Researcher: The target is a bacterial CMP/dCMP-type deaminase domain-containing protein.

Its sequence: MMPTLNQFSVMLPSWIEKQVDFDATYSSDSQKLQLAIDLSGWNVDNESGGPFGAAVFDDGSGQLIAVGVNRAVPELCSTAHAEIMAVSLAQKRLQLYRLDLARDRRFILASSAQPCSMCFGALLWSGISRLIYGADRDQVMRIGGFEEGPLPENWQAECEKRRILVEEPFLQKEACEVLKRYNLKNGIVY

The starting nanobody, numbered sequentially along the chain: DVQLVESGGGLVQAGGSLRLSCAASGFTFSDAPMYWGRQAPGKGREWVSGIYPEGDVTAYASSVKGRFTISRDNAKNTLYLQMNNLKPEDTALYYCVKAAYIGGIWTNANNPDNYWGQGTQVTVSS

Structure prediction before any mutation:
Amino acid sequence: MMPTLNQFSVMLPSWIEKQVDFDATYSSDSQKLQLAIDLSGWNVDNESGGPFGAAVFDDGSGQLIAVGVNRAVPELCSTAHAEIMAVSLAQKRLQLYRLDLARDRRFILASSAQPCSMCFGALLWSGISRLIYGADRDQVMRIGGFEEGPLPENWQAECEKRRILVEEPFLQKEACEVLKRYNLKNGIVY
Amino acid sequence: DVQLVESGGGLVQAGGSLRLSCAASGFTFSDAPMYWGRQAPGKGREWVSGIYPEGDVTAYASSVKGRFTISRDNAKNTLYLQMNNLKPEDTALYYCVKAAYIGGIWTNANNPDNYWGQGTQVTVSS
């Protein structure tokens, strides 16, 4: 058993620095969501965590602010979901504990999959203004066997009450391909 | 009663090719993910490749990627493994493997509840 700690850290895989161009601009929702899906696939192929990816963009300019991938098993940290990583890193980069505190800017979260209960909760306090996602909850459960936890019956309406617009899912085939590949490669389900 | 019958093994020279087949019965073949596994002499079982029911998604162990191709013919209830550029280290008993359906979810290749055939021997001489 490790001694008592007063801090912890979770790290993105080293391949992100070489694979992701943080100076790139993502003008369309499809480009933004495709990056999140690509991140999920790269995480599977590099065996650096679960089949989930996310990214935060400036919604107006398309500037990439931060990315995330699942790190729960490699970092021994069950809260290290892709959405949590992406939002947390965006907040640190911008030096804001809520992204909606940025003057005249709005931020979009792209996630390869519908957020679980934990990530949904984090989203409500994140300051994100819009969510786009690929694989829905049923697809994540049925294909990957992942537990997603309880959600309100109309979780989209709960987001909208807090000025978070949730778009209809798209690129679902592409997102689900990553989940299927993870399952075939004997991926760990957490 | 799931039945998986492998065929197509044999003795082949290094650099050669073989095509394995697996005849499946006792279940709805088109619903299930399928795998190939192998066991070399004195070693544990190793998954080789997997394929989703529609044939649209495949995965390979790094040791065989680019040399082996998994495919399925759902009309014939048959799983295939095309093995090209064979190496002595590919020598093994090759198994057809069917995923199990447990708790509404198909199992991955390592689940002990999966169904394994009797295997077909592949021997690659140098």

Modeller: All structures and outcomes here come from computed predictions, not from measurements.

Researcher: Would the binder bind better or worse after G50->L with N108->Y?

Modeller: Far worse, by prediction. G50 in CDR2 grazes target L184, and N108 in CDR3 rests against target N183. With both enlarged, no reliable pose emerges. Crowding is plausible, but neither mutation can be singled out.

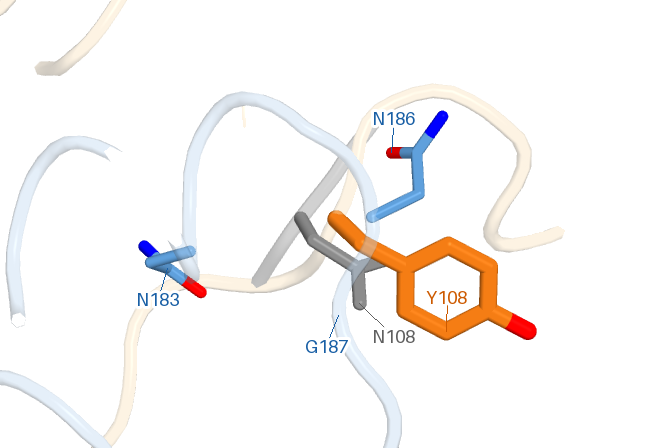
N108->Y near target N183, N186 and G187, with the variant laid onto the earlier pose; the old side chain is gray, the new one orange and the target's residues blue. Only one of the repeated predictions is pictured each time, with dashes for its possible hydrogen bonds; only those that persist from model to model count as bonds in the text.

Researcher: How should Y52->M with N110->T rank against the template, our best design so far?

Modeller: Below it in predicted binding. The Y52 ring in CDR2 lies against target K180 and L184, while N110 in CDR3 touches target N186 and hydrogen-bonds to it through its own backbone. The variant's placement is uncertain, and either mutation could be responsible.

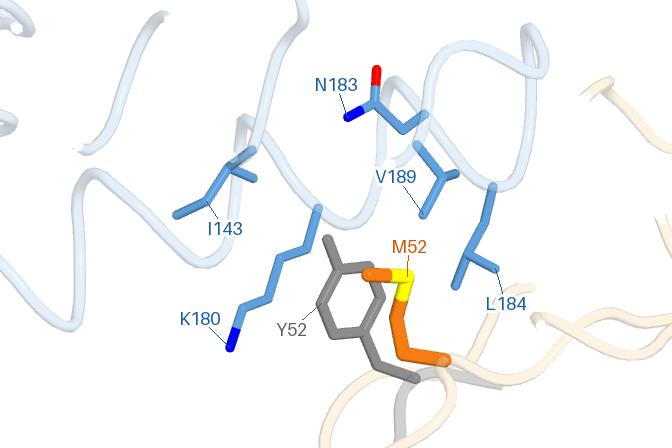
Y52->M beside target I143, K180, N183, L184 and V189.

Researcher: Is E54->I with T58->N expected to enhance or reduce affinity?

Modeller: It is expected to reduce it sharply. In CDR2, E54 has no stable contact and T58 only brushes target L184. Such sparse contacts don't explain why the variant has no dependable pose.

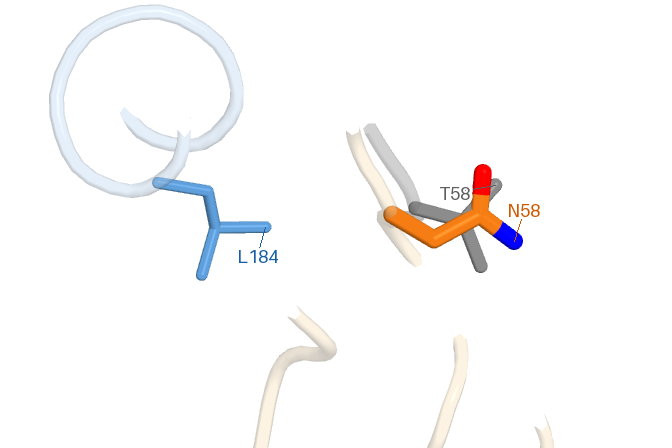
T58->N near target L184.

Researcher: Should A109->N be avoided?

Modeller: Not necessarily; it is predicted to be about neutral. In CDR3, the A109 backbone hydrogen-bonds to target N186. Asparagine instead bonds to the backbone of target L184, while binder N108 picks up a bond to N186. That looks like an even trade, and the template stays.

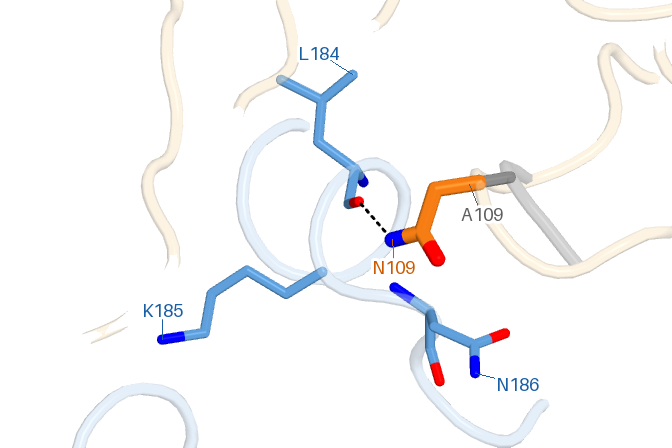
A109->N beside target L184, K185 and N186.

Researcher: Does Y52->W with V57->A make the binder less effective?

Modeller: No, it is predicted to be far more effective. Tryptophan keeps tyrosine's contacts with target K180 and L184 and adds I143 and N183. Also in CDR2, the smaller A57 stays against K180 but gives up target R181, and binder N108 leaves N183. The broader ring plausibly covers more of this helical surface, though the two mutations aren't separated. Both enter the template.

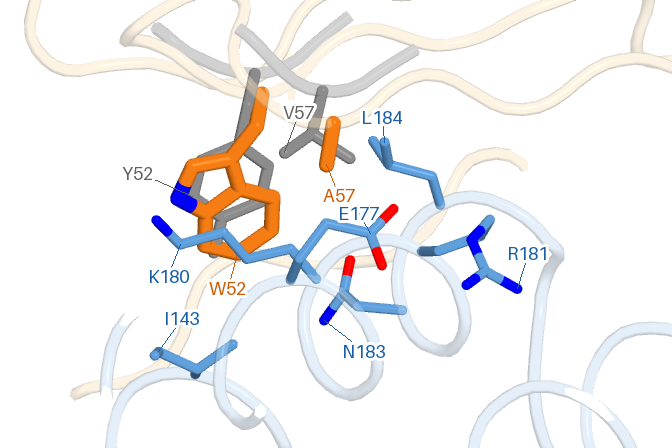
Y52->W and V57->A with target I143, E177, K180, R181, N183 and L184.

Researcher: Would binding be better or worse after D56->Q with A109->Y?

Modeller: Far worse, the prediction says. In this template, D56 in CDR2 sits against target K180 and forms a salt bridge with it, and the A109 backbone bonds to target N186. Glutamine lacks the charge and tyrosine adds bulk. Either might matter, but there is no trustworthy pose to inspect.

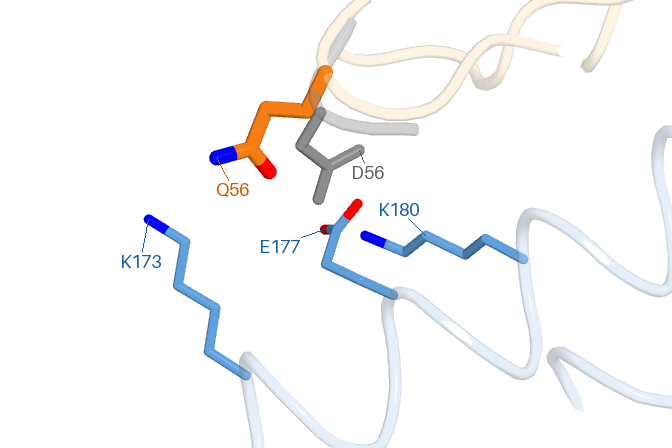
D56->Q near target K173, E177 and K180.

Researcher: Where should W52->M rank against the template?

Modeller: Far below it in predicted binding. The contacts of W52 with target I143, K180, N183 and L184 give way to an unresolved pose. Methionine is hydrophobic too, so this single mutation suggests that the site needs a broad, rigid ring.

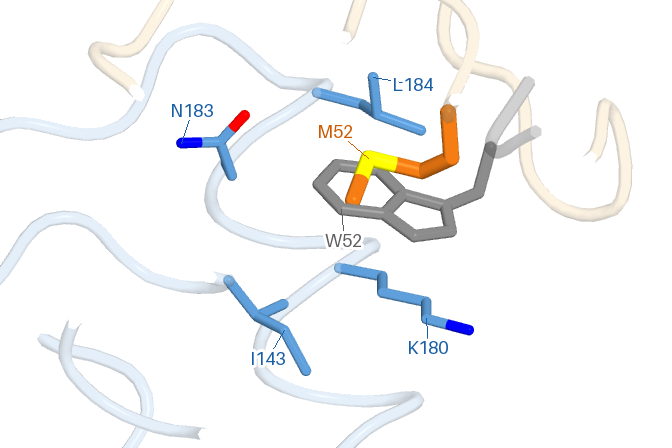
W52->M among target I143, K180, N183 and L184.

Researcher: Is D56->L expected to enhance or reduce affinity?

Modeller: A large reduction is expected. Leucine loses both the packing and the salt bridge with target K180, and merely skims target E177. Binder E54 takes over the bridge but comes close to the similarly charged E177, which may make it a poor substitute.

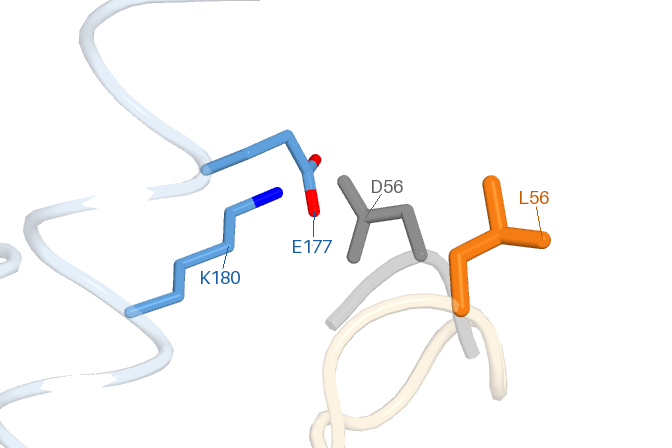
D56->L beside target E177 and K180.

Researcher: Should I105->V be avoided?

Modeller: Not necessarily, as predicted binding hardly changes. I105 in CDR3 lies against target G144 and G145, where a helix meets a loop. Valine, one carbon smaller, keeps only G145. The G144 contact seems dispensable, and the template is unchanged.

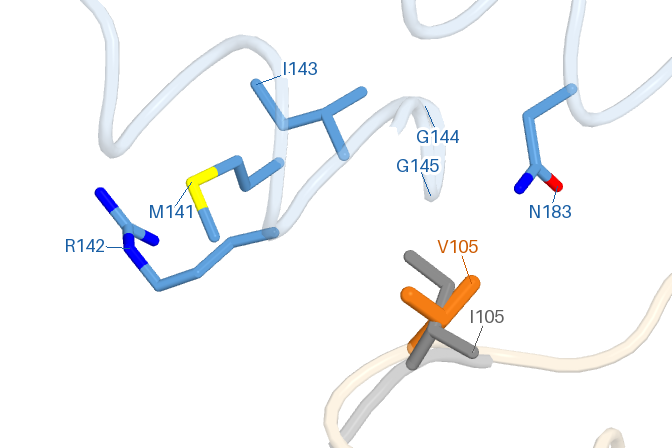
I105->V near target M141, R142, I143, G144, G145 and N183.

Researcher: Does A57->E with N110->D leave the binder less effective?

Modeller: Yes, far less effective in the prediction. A57 rests on target K180, and N110 touches target N186 and bonds to it through the backbone. With two added acids, no convincing pose appears. Repulsion from target E177 is possible, but remains a guess.

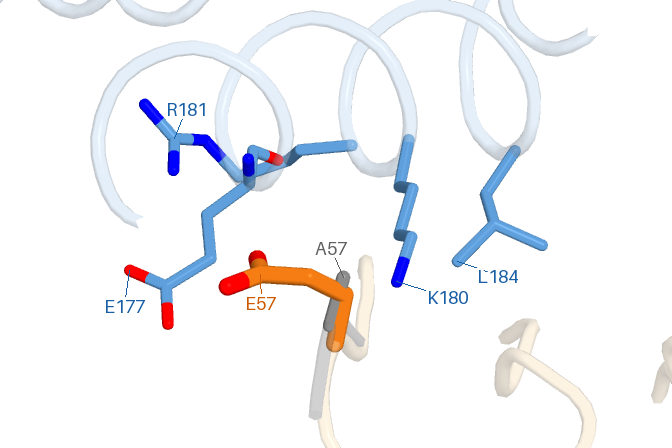
A57->E near target E177, K180, R181 and L184.

Researcher: Would the binder do better or worse with I105->V and N108->G together?

Modeller: Better, according to the prediction. V105 again keeps target G145 and drops G144. N108 sits against target N186 in this template, whereas glycine only grazes N183 and N186. Since I105->V alone is neutral, the gain probably comes from glycine or the pairing, perhaps by letting CDR3 settle differently. Both are carried forward.

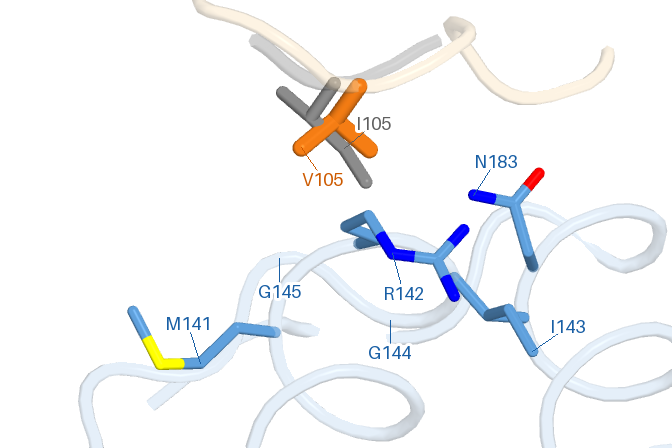
I105->V with target M141, R142, I143, G144, G145 and N183.

Researcher: How should A57->D with N110->D rank?

Modeller: Far below the template in predicted binding. N110 now hardly reaches target N186, and D110 adds packing and hydrogen bonds there. D57 keeps alanine's contact with target K180 and forms a salt bridge to it, but also approaches the negative target E177, while binder D56 loses its own bridge. The acids may be competing for one lysine, though D110 could share the blame.

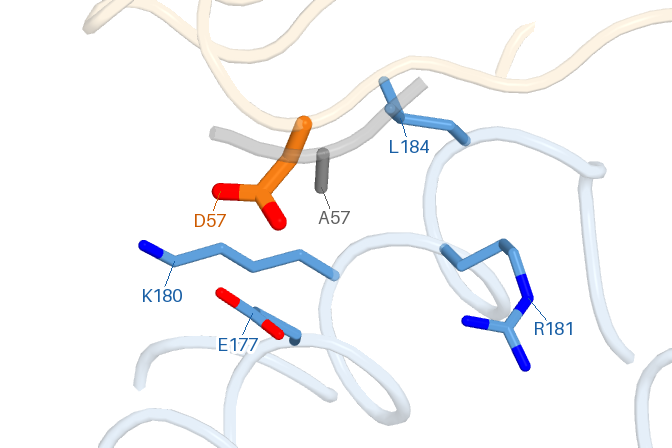
A57->D beside target E177, K180, R181 and L184.

Researcher: On the present template, is A109->N expected to enhance or reduce affinity?

Modeller: It is expected to enhance it, and it joins the template. Here A109 only brushes target N183, L184 and N186. The asparagine side chain bonds to the L184 backbone, and its own backbone bonds to N186. Earlier this mutation swapped one bond at this position for another; now it adds two, which may explain the different outcome.

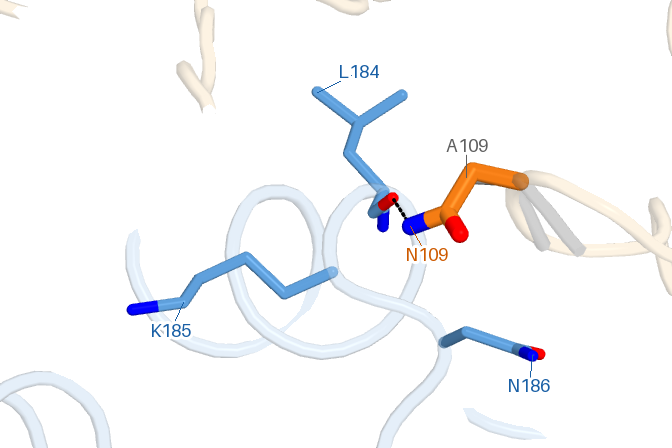
A109->N with target L184, K185 and N186.

Researcher: Should Y35->W with N109->F be avoided?

Modeller: Yes, predicted binding drops steeply. Y35 in CDR1 packs against target L184, whereas tryptophan bonds to its backbone, as does binder framework residue W47. F109 lies against target N186 but loses both of asparagine's hydrogen bonds, and binder W106 loses its backbone bond to target N183. The new contacts apparently don't replace that CDR3 network, though the mutations' shares are unknown.

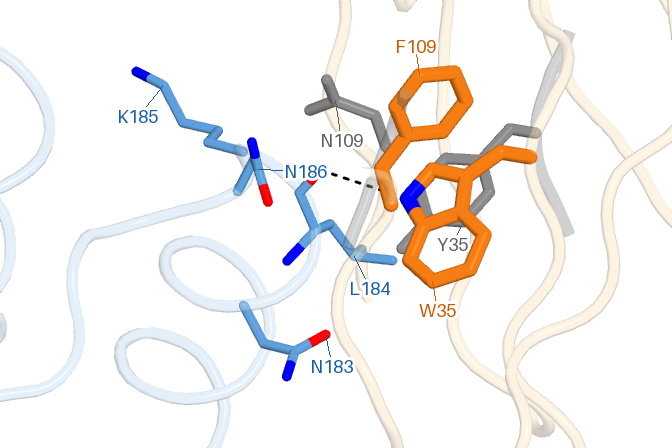
N109->F and Y35->W near target N183, L184, K185 and N186.

Researcher: Does W106->S make the binder less effective?

Modeller: Yes, it is predicted to be much less effective. W106 in CDR3 bonds to target N183 through its backbone, while serine holds no lasting contact. The pose shifts: binder Y35 meets target G187 and I188, D56 no longer packs against target K180, and N109 loses both bonds. Serine has the same backbone atoms, so the tryptophan side chain probably helps hold the loop in position.

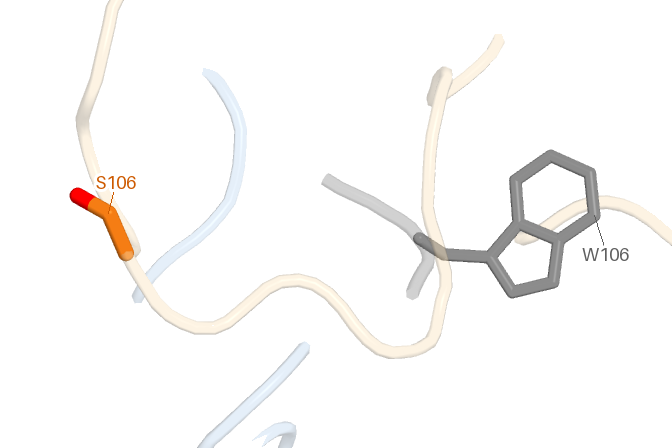
W106->S with the old binder laid onto the new pose, and no target residue close enough to be drawn.

Researcher: Would binding be better or worse after D56->N with G108->R?

Modeller: Far worse, as modelled. N56 loses the salt bridge and only skims target E177 and K180, leaving binder E54 to pair with the lysine. Unlike glycine, R108 reaches the backbone of target G144 and G187, and it packs against N186. However, binder W106 and N109 lose their backbone bonds to target N183 and N186, respectively. Either the lost charge or the disturbed loop could account for the drop.

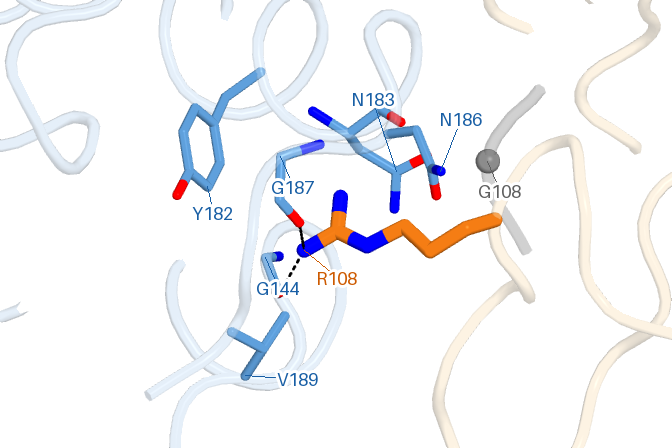
G108->R among target G144, Y182, N183, N186, G187 and V189.

Researcher: How should D56->N with G108->N rank against the template?

Modeller: Far below it in predicted binding. N56 again gives up the bridge to target K180. N108 turns glycine's light touch into packing on target N183 and N186 and a hydrogen bond to N186. Binder N110 also bonds to N186, but N109 loses its backbone bond there. The shared D56->N is a likely contributor, although it never appears alone.

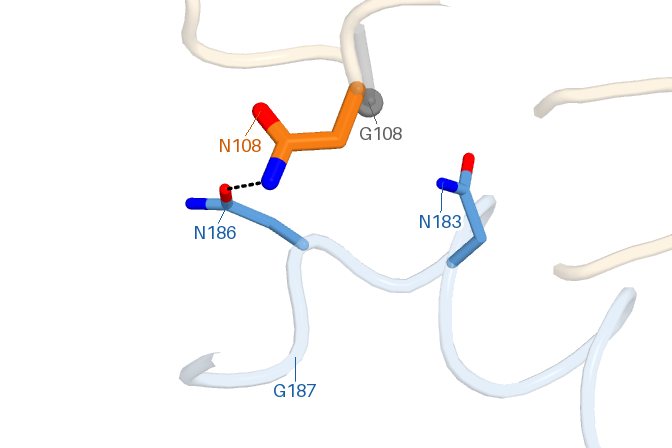
G108->N beside target N183, N186 and G187.

Researcher: Is Y35->R with D56->G expected to enhance or reduce affinity?

Modeller: It is expected to reduce it greatly. R35 keeps tyrosine's packing on target L184 and adds hydrogen bonds to N183 and the backbone of both residues. Binder W47 also engages L184. But G56 loses target K180 and just grazes E177, and binder N109 loses both hydrogen bonds. Once more, new bonds apparently fail to make up for those lost, with neither mutation isolated.

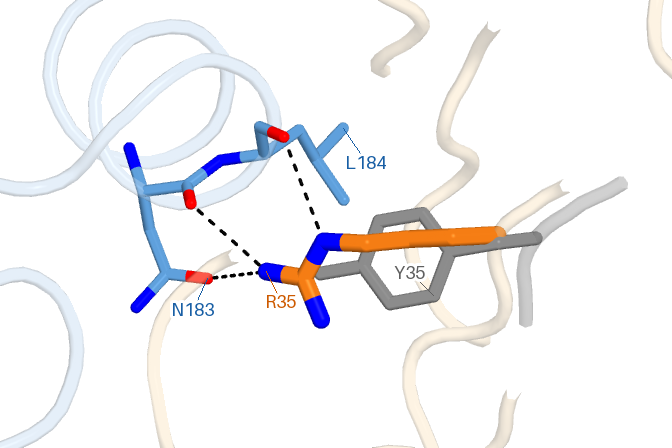
Y35->R beside target N183 and L184.

Researcher: Which design is best overall?

Modeller: The one carrying Y52->W, V57->A, I105->V, N108->G and A109->N. It is predicted to bind far better than the start, and its interface is modelled with confidence.

Its sequence: DVQLVESGGGLVQAGGSLRLSCAASGFTFSDAPMYWGRQAPGKGREWVSGIWPEGDATAYASSVKGRFTISRDNAKNTLYLQMNNLKPEDTALYYCVKAAYIGGVWTGNNNPDNYWGQGTQVTVSS

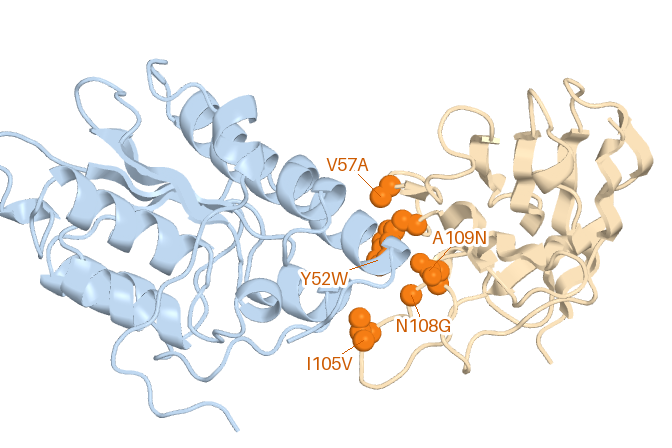
The final complex, with the target pale blue, the binder pale orange and the side chains that differ from the start as orange spheres.

Researcher: So what does this target want from a binder?

Modeller: The predictions favor covering the helical face around target K180, N183 and L184. On the binder, that means a broad aromatic ring at 52, with tryptophan also reaching target I143, and aspartate at 56 to pair with K180. Small A57 sits against that lysine, Y35 against L184, and A59 against L184 and K185.

In CDR3, they favor tryptophan at 106, its backbone bonding to target N183, and glycine at 108 alongside asparagine at 109, which bonds to target L184 and N186. Position 105 tolerates valine or isoleucine against target G145.

They argue against methionine at 52, serine at 106 and removing the charge at 56. Acids at both 57 and 110 also fare badly, as do bulky residues at 108 or 109, though that evidence comes only from paired mutations. Above all, they discourage adding contacts at the expense of the D56 salt bridge or the hydrogen bonds from W106 and N109.